The target is a YfiR family protein from Sulfurimonas.

Target sequence: MKQFLIFFILFSELLLANNLNYEMKIYDTIFHALFPTKKRVKVWSDNTEKLQQLAKLAIISPVKQQKNADILLLTNLSDIQNETPKFVCDYKLLKNYRTSAIGGFYWQKGRPNIIFLEKNLKKFHIKLPASMQEYIEE

Starting minibinder sequence: MKKKYMYLFEFVLKNGKSYYSISPYQSTEEEARKKLERNLEEAVSLGYVKKDDVESIIYQKDENEQ

Predicted complex (target, then binder):
């Protein structure tokens, strides 16, 4: 009875706001897991609009130069040659940045997908909490 | 067949801020509720939240299943 009322309220609010808030909350979860000791993570992105939206998250500090970033958020294939850790928004980019992509979050058939790459997590000395271990791929 | 989602959990704190957590990819509602409890316990043990600071818990699922 009370659980049913709670689900109804939550379900209604989710339908009205989900596209903007759901994805942002997933990114917040991901960045806190990747950088558990940082108050602010310096992020550069090839997609300035997406970075502006993400900057609403308190953990995100957008930067204009890649050299100042803790992590690069990549939405497209770009001619990027540095070894700064990368987080990709399309599964195809994982292959293009094999040596520096630590993971990705992307939509596939309308569903969210999260992946972390174990080799690169180790390379950058990132240890994920237990709640995120199931997203790690070798 | 039971429908599966990625659930997002929002732990609403007394100061009005929220801590977010996610279920495993492709969870049923039952699996998500069990994960919610484990995720809260982990967040408390890691010092991300204090259990006494959590006022409410909201959870939602990915919208594109339907």
């Amino acid at each position: 009875m009370k659980q049913f009322l709670i689900f109804f309220i939550l379900f209604s609010e989710l339908l009205l706001a989900n596209n903007l808030n759901y994805e942002m909350k997933i990114y917040d979860t991901i960045f806190h897991a990747l950088f558990p000791t940082k108050k602010r993570v310096k992020v550069w992105s090839d997609n300035t609009e997406k970075l502006q939206q993400l900057a609403k998250l308190a953990i995100i500090s957008p930067v204009k130069q890649q050299k100042n970033a803790d992590i690069l958020l990549l939405t497209n294939l770009s001619d990027i040659q540095n070894e700064t850790p990368k987080f990709v928004c399309d599964y195809k980019l994982l292959k293009n940045y094999r040596t520096s992509a630590i993971g990705g979050f992307y939509w596939q058939k309308g569903r969210p997908n999260i992946i972390f790459l174990e080799k690169n997590l180790k390379k950058f000395h990132i240890k994920l909490p237990a709640s995120m271990q199931e997203y790690i791929e070798e | 067949m039971k429908k599966k989602y990625m659930y997002l959990f929002e732990f609403v704190l007394k100061n009005g801020k929220s801590y977010y957590s996610i279920s495993p990819y492709q969870s049923t509602e039952e699996e998500a509720r069990k994960k919610l409890e484990r995720n809260l316990e982990e967040a408390v043990s890691l010092g991300y939240v204090k259990k006494d600071d959590v006022e409410s818990i909201i959870y939602q699922k990915d919208e594109n299943e339907q």

Every structure and outcome here is computed, and none has been measured in an experiment.

## Lys4 and Glu65

The starting binder has no reliably placed contacts, so what happens when we swap its Lys4 to Asn and Glu65 to Gln, both in loops?

Predicted affinity increases, and this design becomes the parent for further swaps. The binder now settles into position, with Asn4 making a backbone hydrogen bond to target Arg111 and Gln65 finding no lasting partner. Neither swap can take the credit alone.

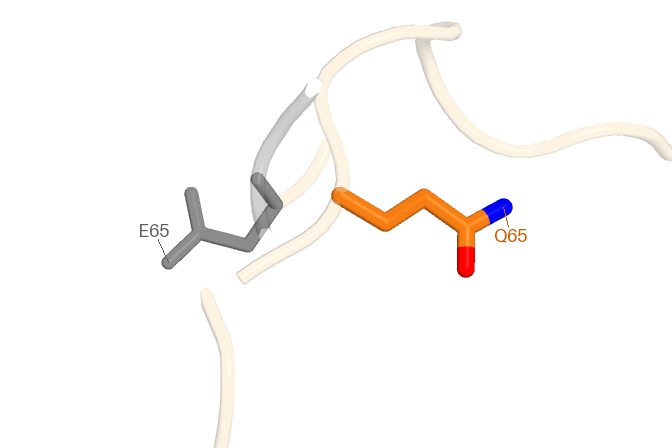
Glu65 to Gln, with the old side chain gray and the new one orange; target residues, blue in other close-ups, are too distant to draw. Only one of the repeated predictions is pictured each time, with dashes for its possible hydrogen bonds; the text goes by what most predictions agree on, which may be fewer bonds.

## Leu13 and Leu46

Binder Leu13, in the first strand, has no regular partner, while Leu46, in the helix, grazes target Pro129. What should we expect from Leu13 to Arg with Leu46 to Ile?

Computed binding goes down sharply, so the parent stays. The binder can no longer be placed with confidence, which such sparse contacts do not explain.

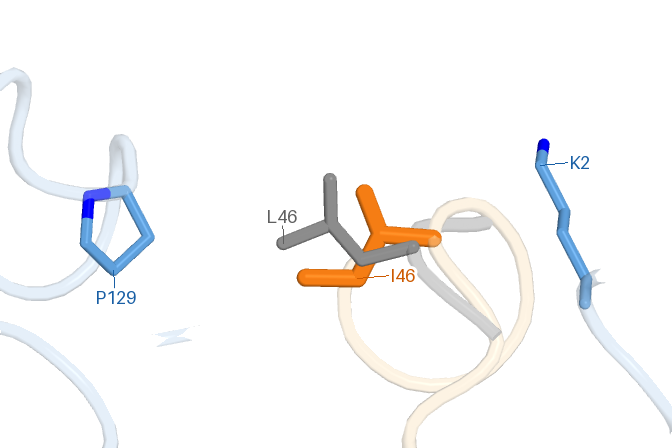
Leu46 to Ile, overlaid on the parent's pose, with target Lys2 and Pro129.

## Asn64

Binder loop residue Asn64 only brushes target Gly110. Does swapping Asn64 to His matter?

It does: predicted affinity decreases steeply, and the binder's position becomes uncertain. Perhaps the larger ring fits poorly beside this target loop.

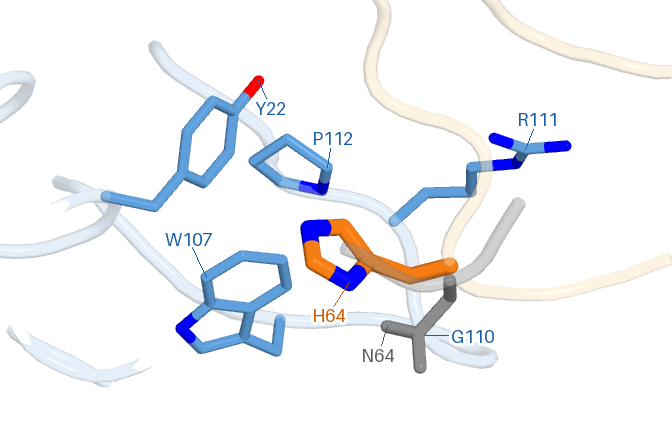
Asn64 to His, with target Trp107, Gly110 and Arg111.

## Glu42 and Asp62

From the binder's helix, Glu42 rests against target Pro129 and hydrogen-bonds to Ala130 and Ser131. Binder Asp62 lies against target Tyr22 and Pro112 and forms a salt bridge with Arg111. How will Glu42 to Asp with Asp62 to Arg fare?

Computed binding falls a long way, leaving no dependable arrangement. Asp may be too short for the hydrogen bonds, and Arg may repel target Arg111.

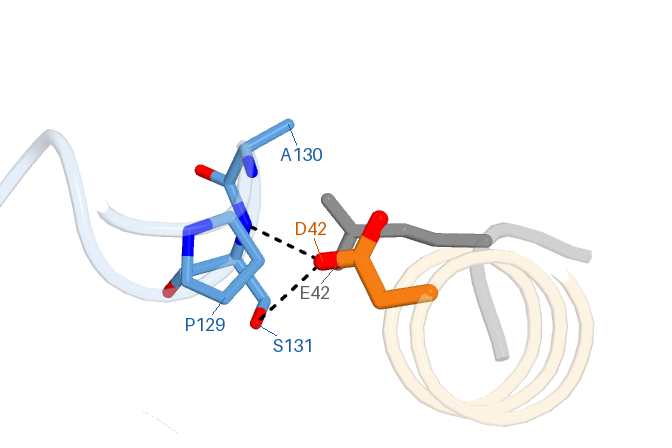
Glu42 to Asp, with target Pro129, Ala130 and Ser131.

## Met6 and Tyr48

Binder Met6 nestles against target Pro112 and Ile114, its backbone bonded to Tyr22, while binder Tyr48 skims target Pro36. What about Met6 to Ala with Tyr48 to Glu?

The result is a large decrease in predicted affinity, with no convincing placement. Ala probably leaves a hydrophobic patch uncovered, though the new charge at position 48 could also contribute.

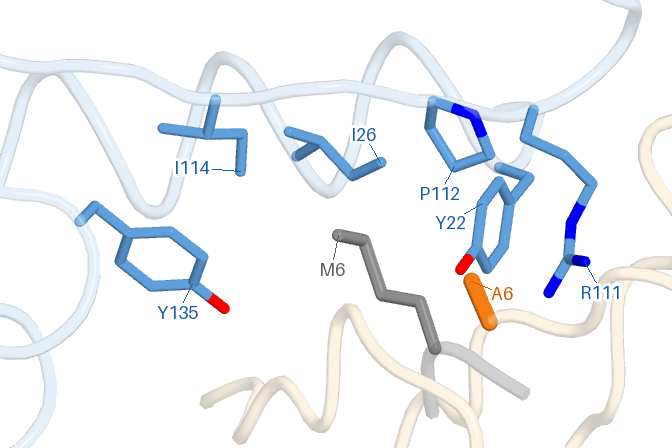
Met6 to Ala, overlaid on the parent's pose, with target Tyr22, Ile26, Pro112 and Ile114.

## Tyr25

Binder loop residue Tyr25 leans on target Arg111 and hydrogen-bonds to the backbone of Pro112. Which way does Tyr25 to Arg take us?

Computed binding goes up, giving a new parent. Arg25 keeps both interactions despite the like charge on target Arg111, plausibly because it too is long and donates hydrogen bonds. Elsewhere, binder Met6 gains packing with target Tyr22 and Ile26, and binder Pro24 with target Tyr135.

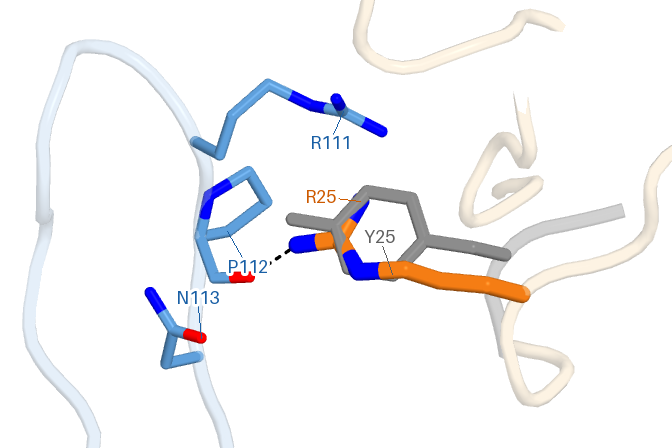
Tyr25 to Arg, with target Arg111, Pro112 and Asn113.

## Lys35 and Gln60

Lys35, in the binder's helix, just reaches target Glu134, and Gln60, in its third strand, sits against target Tyr22. What follows from Lys35 to Ala with Gln60 to Thr?

Predicted affinity increases greatly, and both swaps carry forward. Ala35 makes no persistent contact, while Thr60 stays against target Tyr22. Binder Arg25 escapes the charge of target Arg111, hydrogen-bonds to the backbone of Ile114, and uses its own backbone to bond with Glu134 and Tyr135, on which binder Pro24 loses its packing. These new bonds, and Thr's preference for strands, may account for the gain.

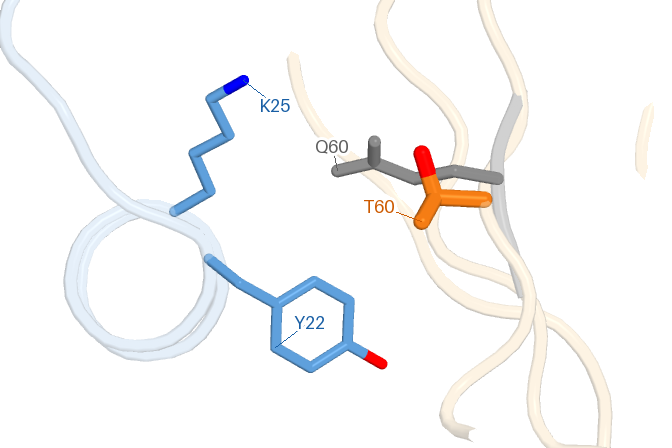
Gln60 to Thr, with target Tyr22 and Lys25.

## Ser23 and Gln65

The backbone of binder Ser23 bonds to target Tyr135, and binder Gln65 now rests on target Tyr22. How does the design respond to Ser23 to Thr with Gln65 to Arg?

Computed binding drops heavily. Thr23 keeps its bond, but the binder shifts, and Arg65 meets target Trp107 and Gly110 instead. Binder Arg25 loses its bonds to target Ile114, Glu134 and Tyr135, a likely source of the cost.

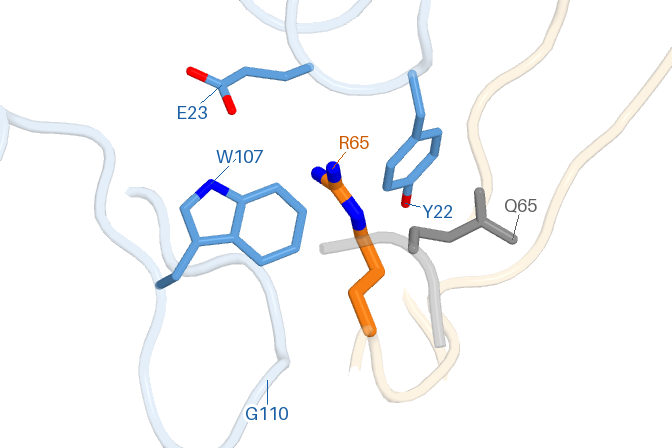
Gln65 to Arg, with target Tyr22, Glu23, Trp107 and Gly110.

## Glu10 and Ser21

On the binder's strands, Glu10 forms a salt bridge with target Lys25, and Ser21 lightly touches target Thr29 and Ser131. Where do Glu10 to Lys and Ser21 to Phe lead?

They lead to much lower predicted affinity and an ill-defined complex. Lys would turn attraction into repulsion, and Phe may be too bulky for the space.

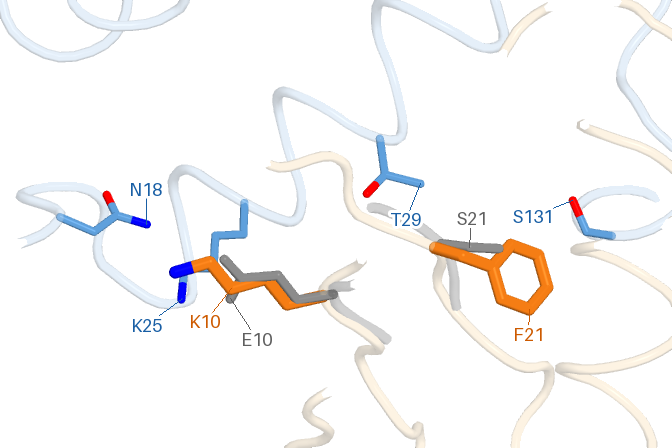
Glu10 to Lys and Ser21 to Phe, overlaid on the parent's pose, with target Lys25, Thr29 and Ser131.

## Asn4 and Ile22

Binder Asn4 now only grazes target Arg111, while Ile22, in the binder's second strand, presses against target Met132 and Tyr135. What if we swap Asn4 to Lys and Ile22 to Val?

Predicted affinity increases, and this design takes over as parent. The restored Lys4 still grazes target Arg111, and Val22 keeps target Tyr135 but releases Met132. Binder Met6 gains a backbone bond to target Tyr22 and binder Glu42 packs against target Ser131, although binder Arg25 loses a salt bridge to target Glu137. The smaller Val may let the surfaces settle together, but it is not tested alone.

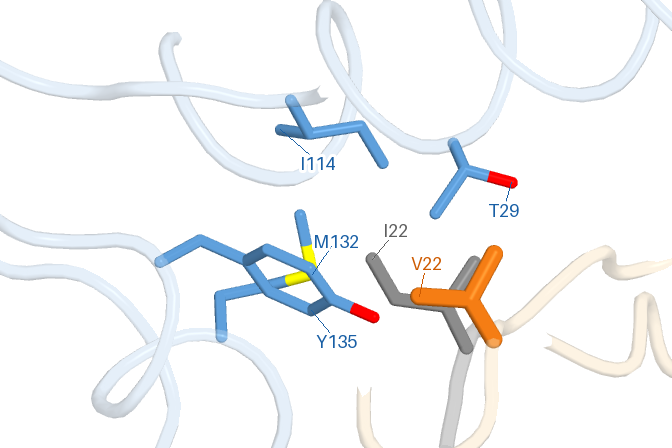
Ile22 to Val, with target Thr29, Ile114, Met132 and Tyr135.

## Arg25

Binder Arg25 now hydrogen-bonds to target Asn113, Ile114, Glu134 and Tyr135. In these surroundings, what does Arg25 to Tyr do?

Computed binding goes far down. Tyr25 retains packing with target Tyr135 and the backbone bond to Glu134, but loses the other bonds, and contacts gained elsewhere do not compensate. Arg's flexible reach and multiple donors seem to suit this site better than a rigid ring.

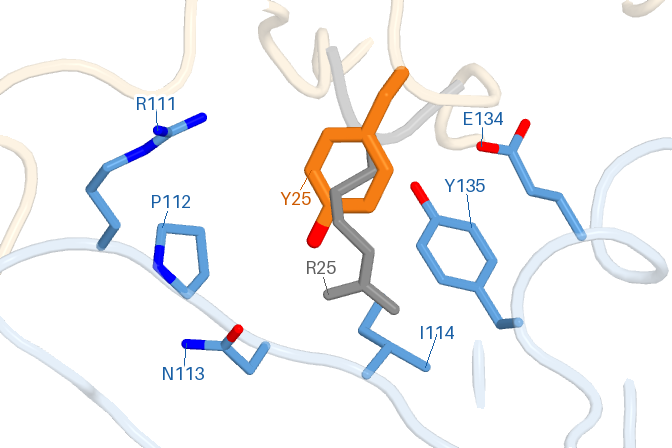
Arg25 to Tyr, with target Asn113, Ile114, Glu134 and Tyr135.

## Leu8 and Glu10

In the binder's first strand, Leu8 lies against target Tyr22 and Lys25, and Glu10 pairs with that same lysine. What comes of Leu8 to Asn with Glu10 to Leu?

Predicted affinity plunges, and the binder has no clear resting place. The chemistry is probably mismatched at both sites, with a polar group where hydrophobic packing was and a hydrocarbon in place of the salt bridge.

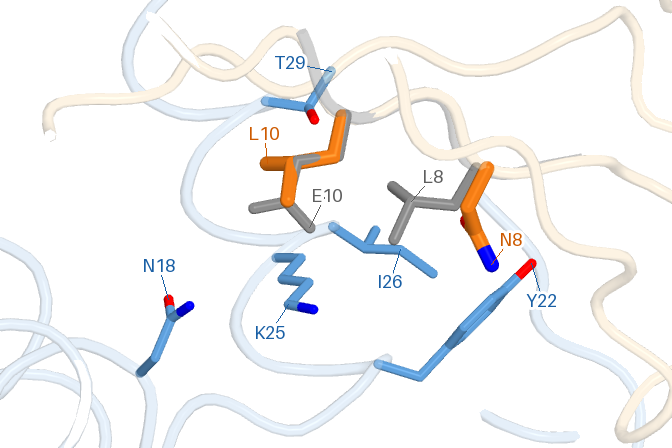
Leu8 to Asn and Glu10 to Leu, overlaid on the parent's pose, with target Tyr22, Lys25 and Ile26.

## Glu42 and Lys61

Binder Glu42 engages target Pro129, Ala130 and Ser131 at the start of a helix, while binder Lys61 skims target Tyr22. How does Glu42 to Asp do alongside Lys61 to Tyr?

There is a large loss of computed binding. Tyr61 still skims target Tyr22, but Asp42 merely brushes target Ala130, its hydrogen bonds gone. Binder Val22 trades target Tyr135 for Met132, and binder Thr60 loses its packing. Glu's extra length probably matters, although Asp is never tried alone.

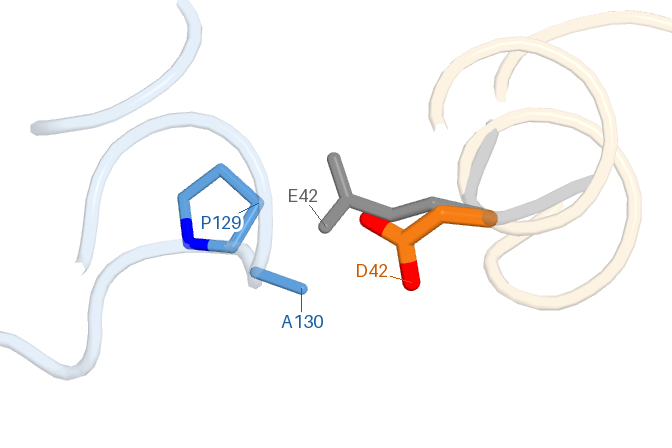
Glu42 to Asp, with the parent overlaid on the new pose beside target Pro129 and Ala130.

## Asp62 and Gln66

Binder Asp62 has a salt bridge with target Arg111 and a backbone bond to Tyr22, and binder Gln66 rests on target Trp107. What is the effect of Asp62 to Pro with Gln66 to Val?

Predicted affinity decreases. Pro62 packs against target Tyr22, Trp107 and Pro112 but makes neither polar interaction, as fits a residue lacking both charge and a backbone NH. Val66 finds no stable partner, and the binder shifts, costing its Met6, Thr60 and Gln65 some packing. Any of these losses could contribute.

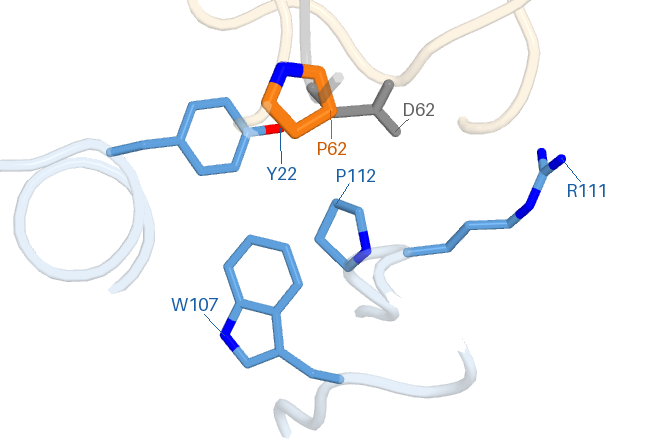
Asp62 to Pro, with target Tyr22, Trp107, Arg111 and Pro112.

## Leu8 and Gln65

Binder Leu8 and Gln65 both lean on target Tyr22, and Leu8 also meets target Lys25. What would you predict for Leu8 to Ile with Gln65 to Lys?

Computed binding goes down markedly. Ile8 adds contact with target Ile26, but Lys65 only grazes target Gly110. The binder moves, and packing is lost between its Met6 and target Ile26 and between its Thr60 and target Tyr22. Either swap might be responsible.

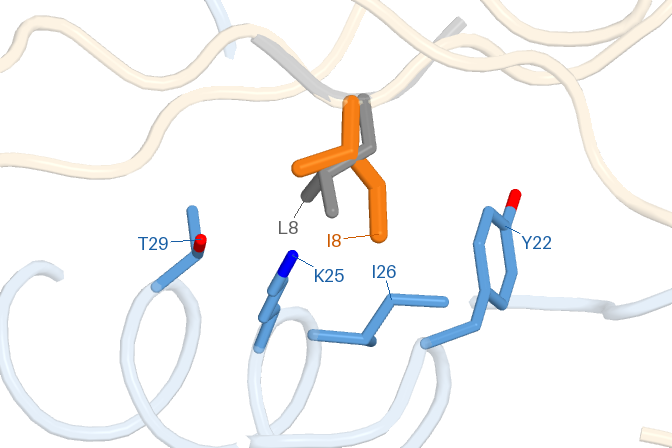
Leu8 to Ile, with target Tyr22, Lys25, Ile26 and Thr29.

## Leu8

And what does Leu8 to Ile do by itself, in that spot against target Tyr22 and Lys25?

Alone, it is enough for a large decrease in predicted affinity. Yet Ile8 keeps both partners and adds target Ile26, and binder Lys4 gains a backbone bond to target Arg111. The contacts do not explain the result; branching closer to the backbone may strain the fit.

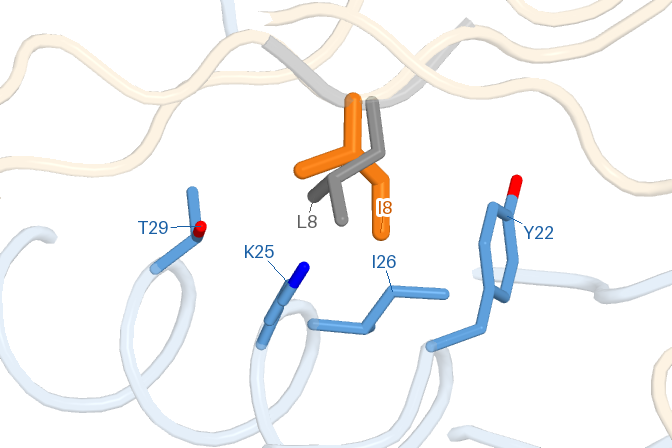
Leu8 to Ile alone, with target Tyr22, Lys25, Ile26 and Thr29.

## Met6 and Pro24

Binder Met6 sits among target Tyr22, Ile26 and Pro112, while binder Pro24 brushes target Glu134 and Tyr135. How do Met6 to Trp and Pro24 to Ile turn out?

Computed binding falls sharply, and no trustworthy placement remains. Trp may overfill the space that Met occupies, or losing Pro may loosen the loop carrying binder Arg25.

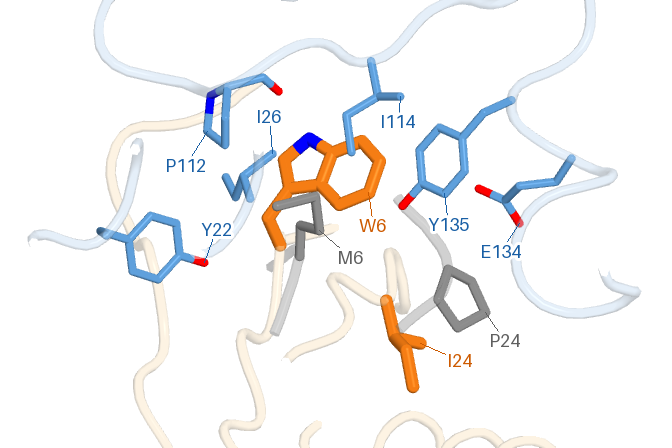
Met6 to Trp and Pro24 to Ile, overlaid on the parent's pose, with target Tyr22, Ile26, Pro112, Glu134 and Tyr135.

## What this target wants

The best design is the parent made by Asn4 to Lys with Ile22 to Val. Its net swaps from the start are Ile22 to Val, Tyr25 to Arg, Lys35 to Ala, Gln60 to Thr and Glu65 to Gln, which give a confidently modelled interface and far higher predicted affinity.

Final sequence: MKKKYMYLFEFVLKNGKSYYSVSPRQSTEEEARKALERNLEEAVSLGYVKKDDVESIIYTKDENQQ

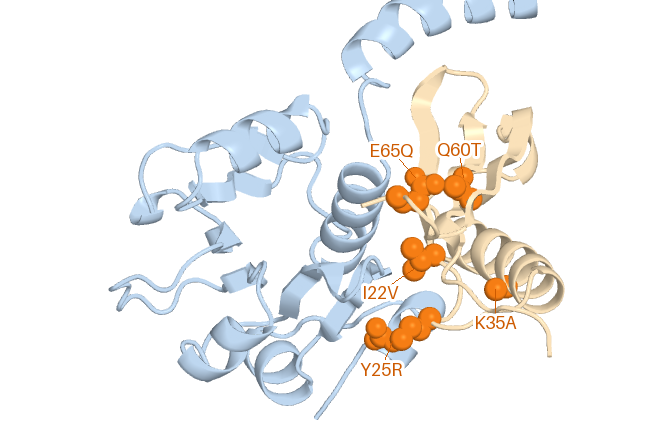
The final complex, with the target pale blue, the binder pale orange and side chains that differ from the start as orange spheres.

The predictions favor a binder that surrounds target Tyr22, using hydrophobic Met6 and Leu8 together with Thr60, Asp62 and Gln65. They favor acidic side chains at binder positions 10 and 62, facing target Lys25 and Arg111. They also favor long hydrogen-bonding side chains: Arg25 for target Asn113 and Ile114, and Glu42 for target Ala130 and Ser131. Binder Val22 and the backbone of Ser23 hold target Tyr135, while binder Tyr20, never varied, covers target Leu20, Lys25 and Asp28.

Single swaps argue against Ile at binder position 8, Tyr at 25 and His at 64. Less directly, paired swaps argue against shortening Glu42, removing or reversing the salt-bridging charges, and making Met6 much smaller or larger.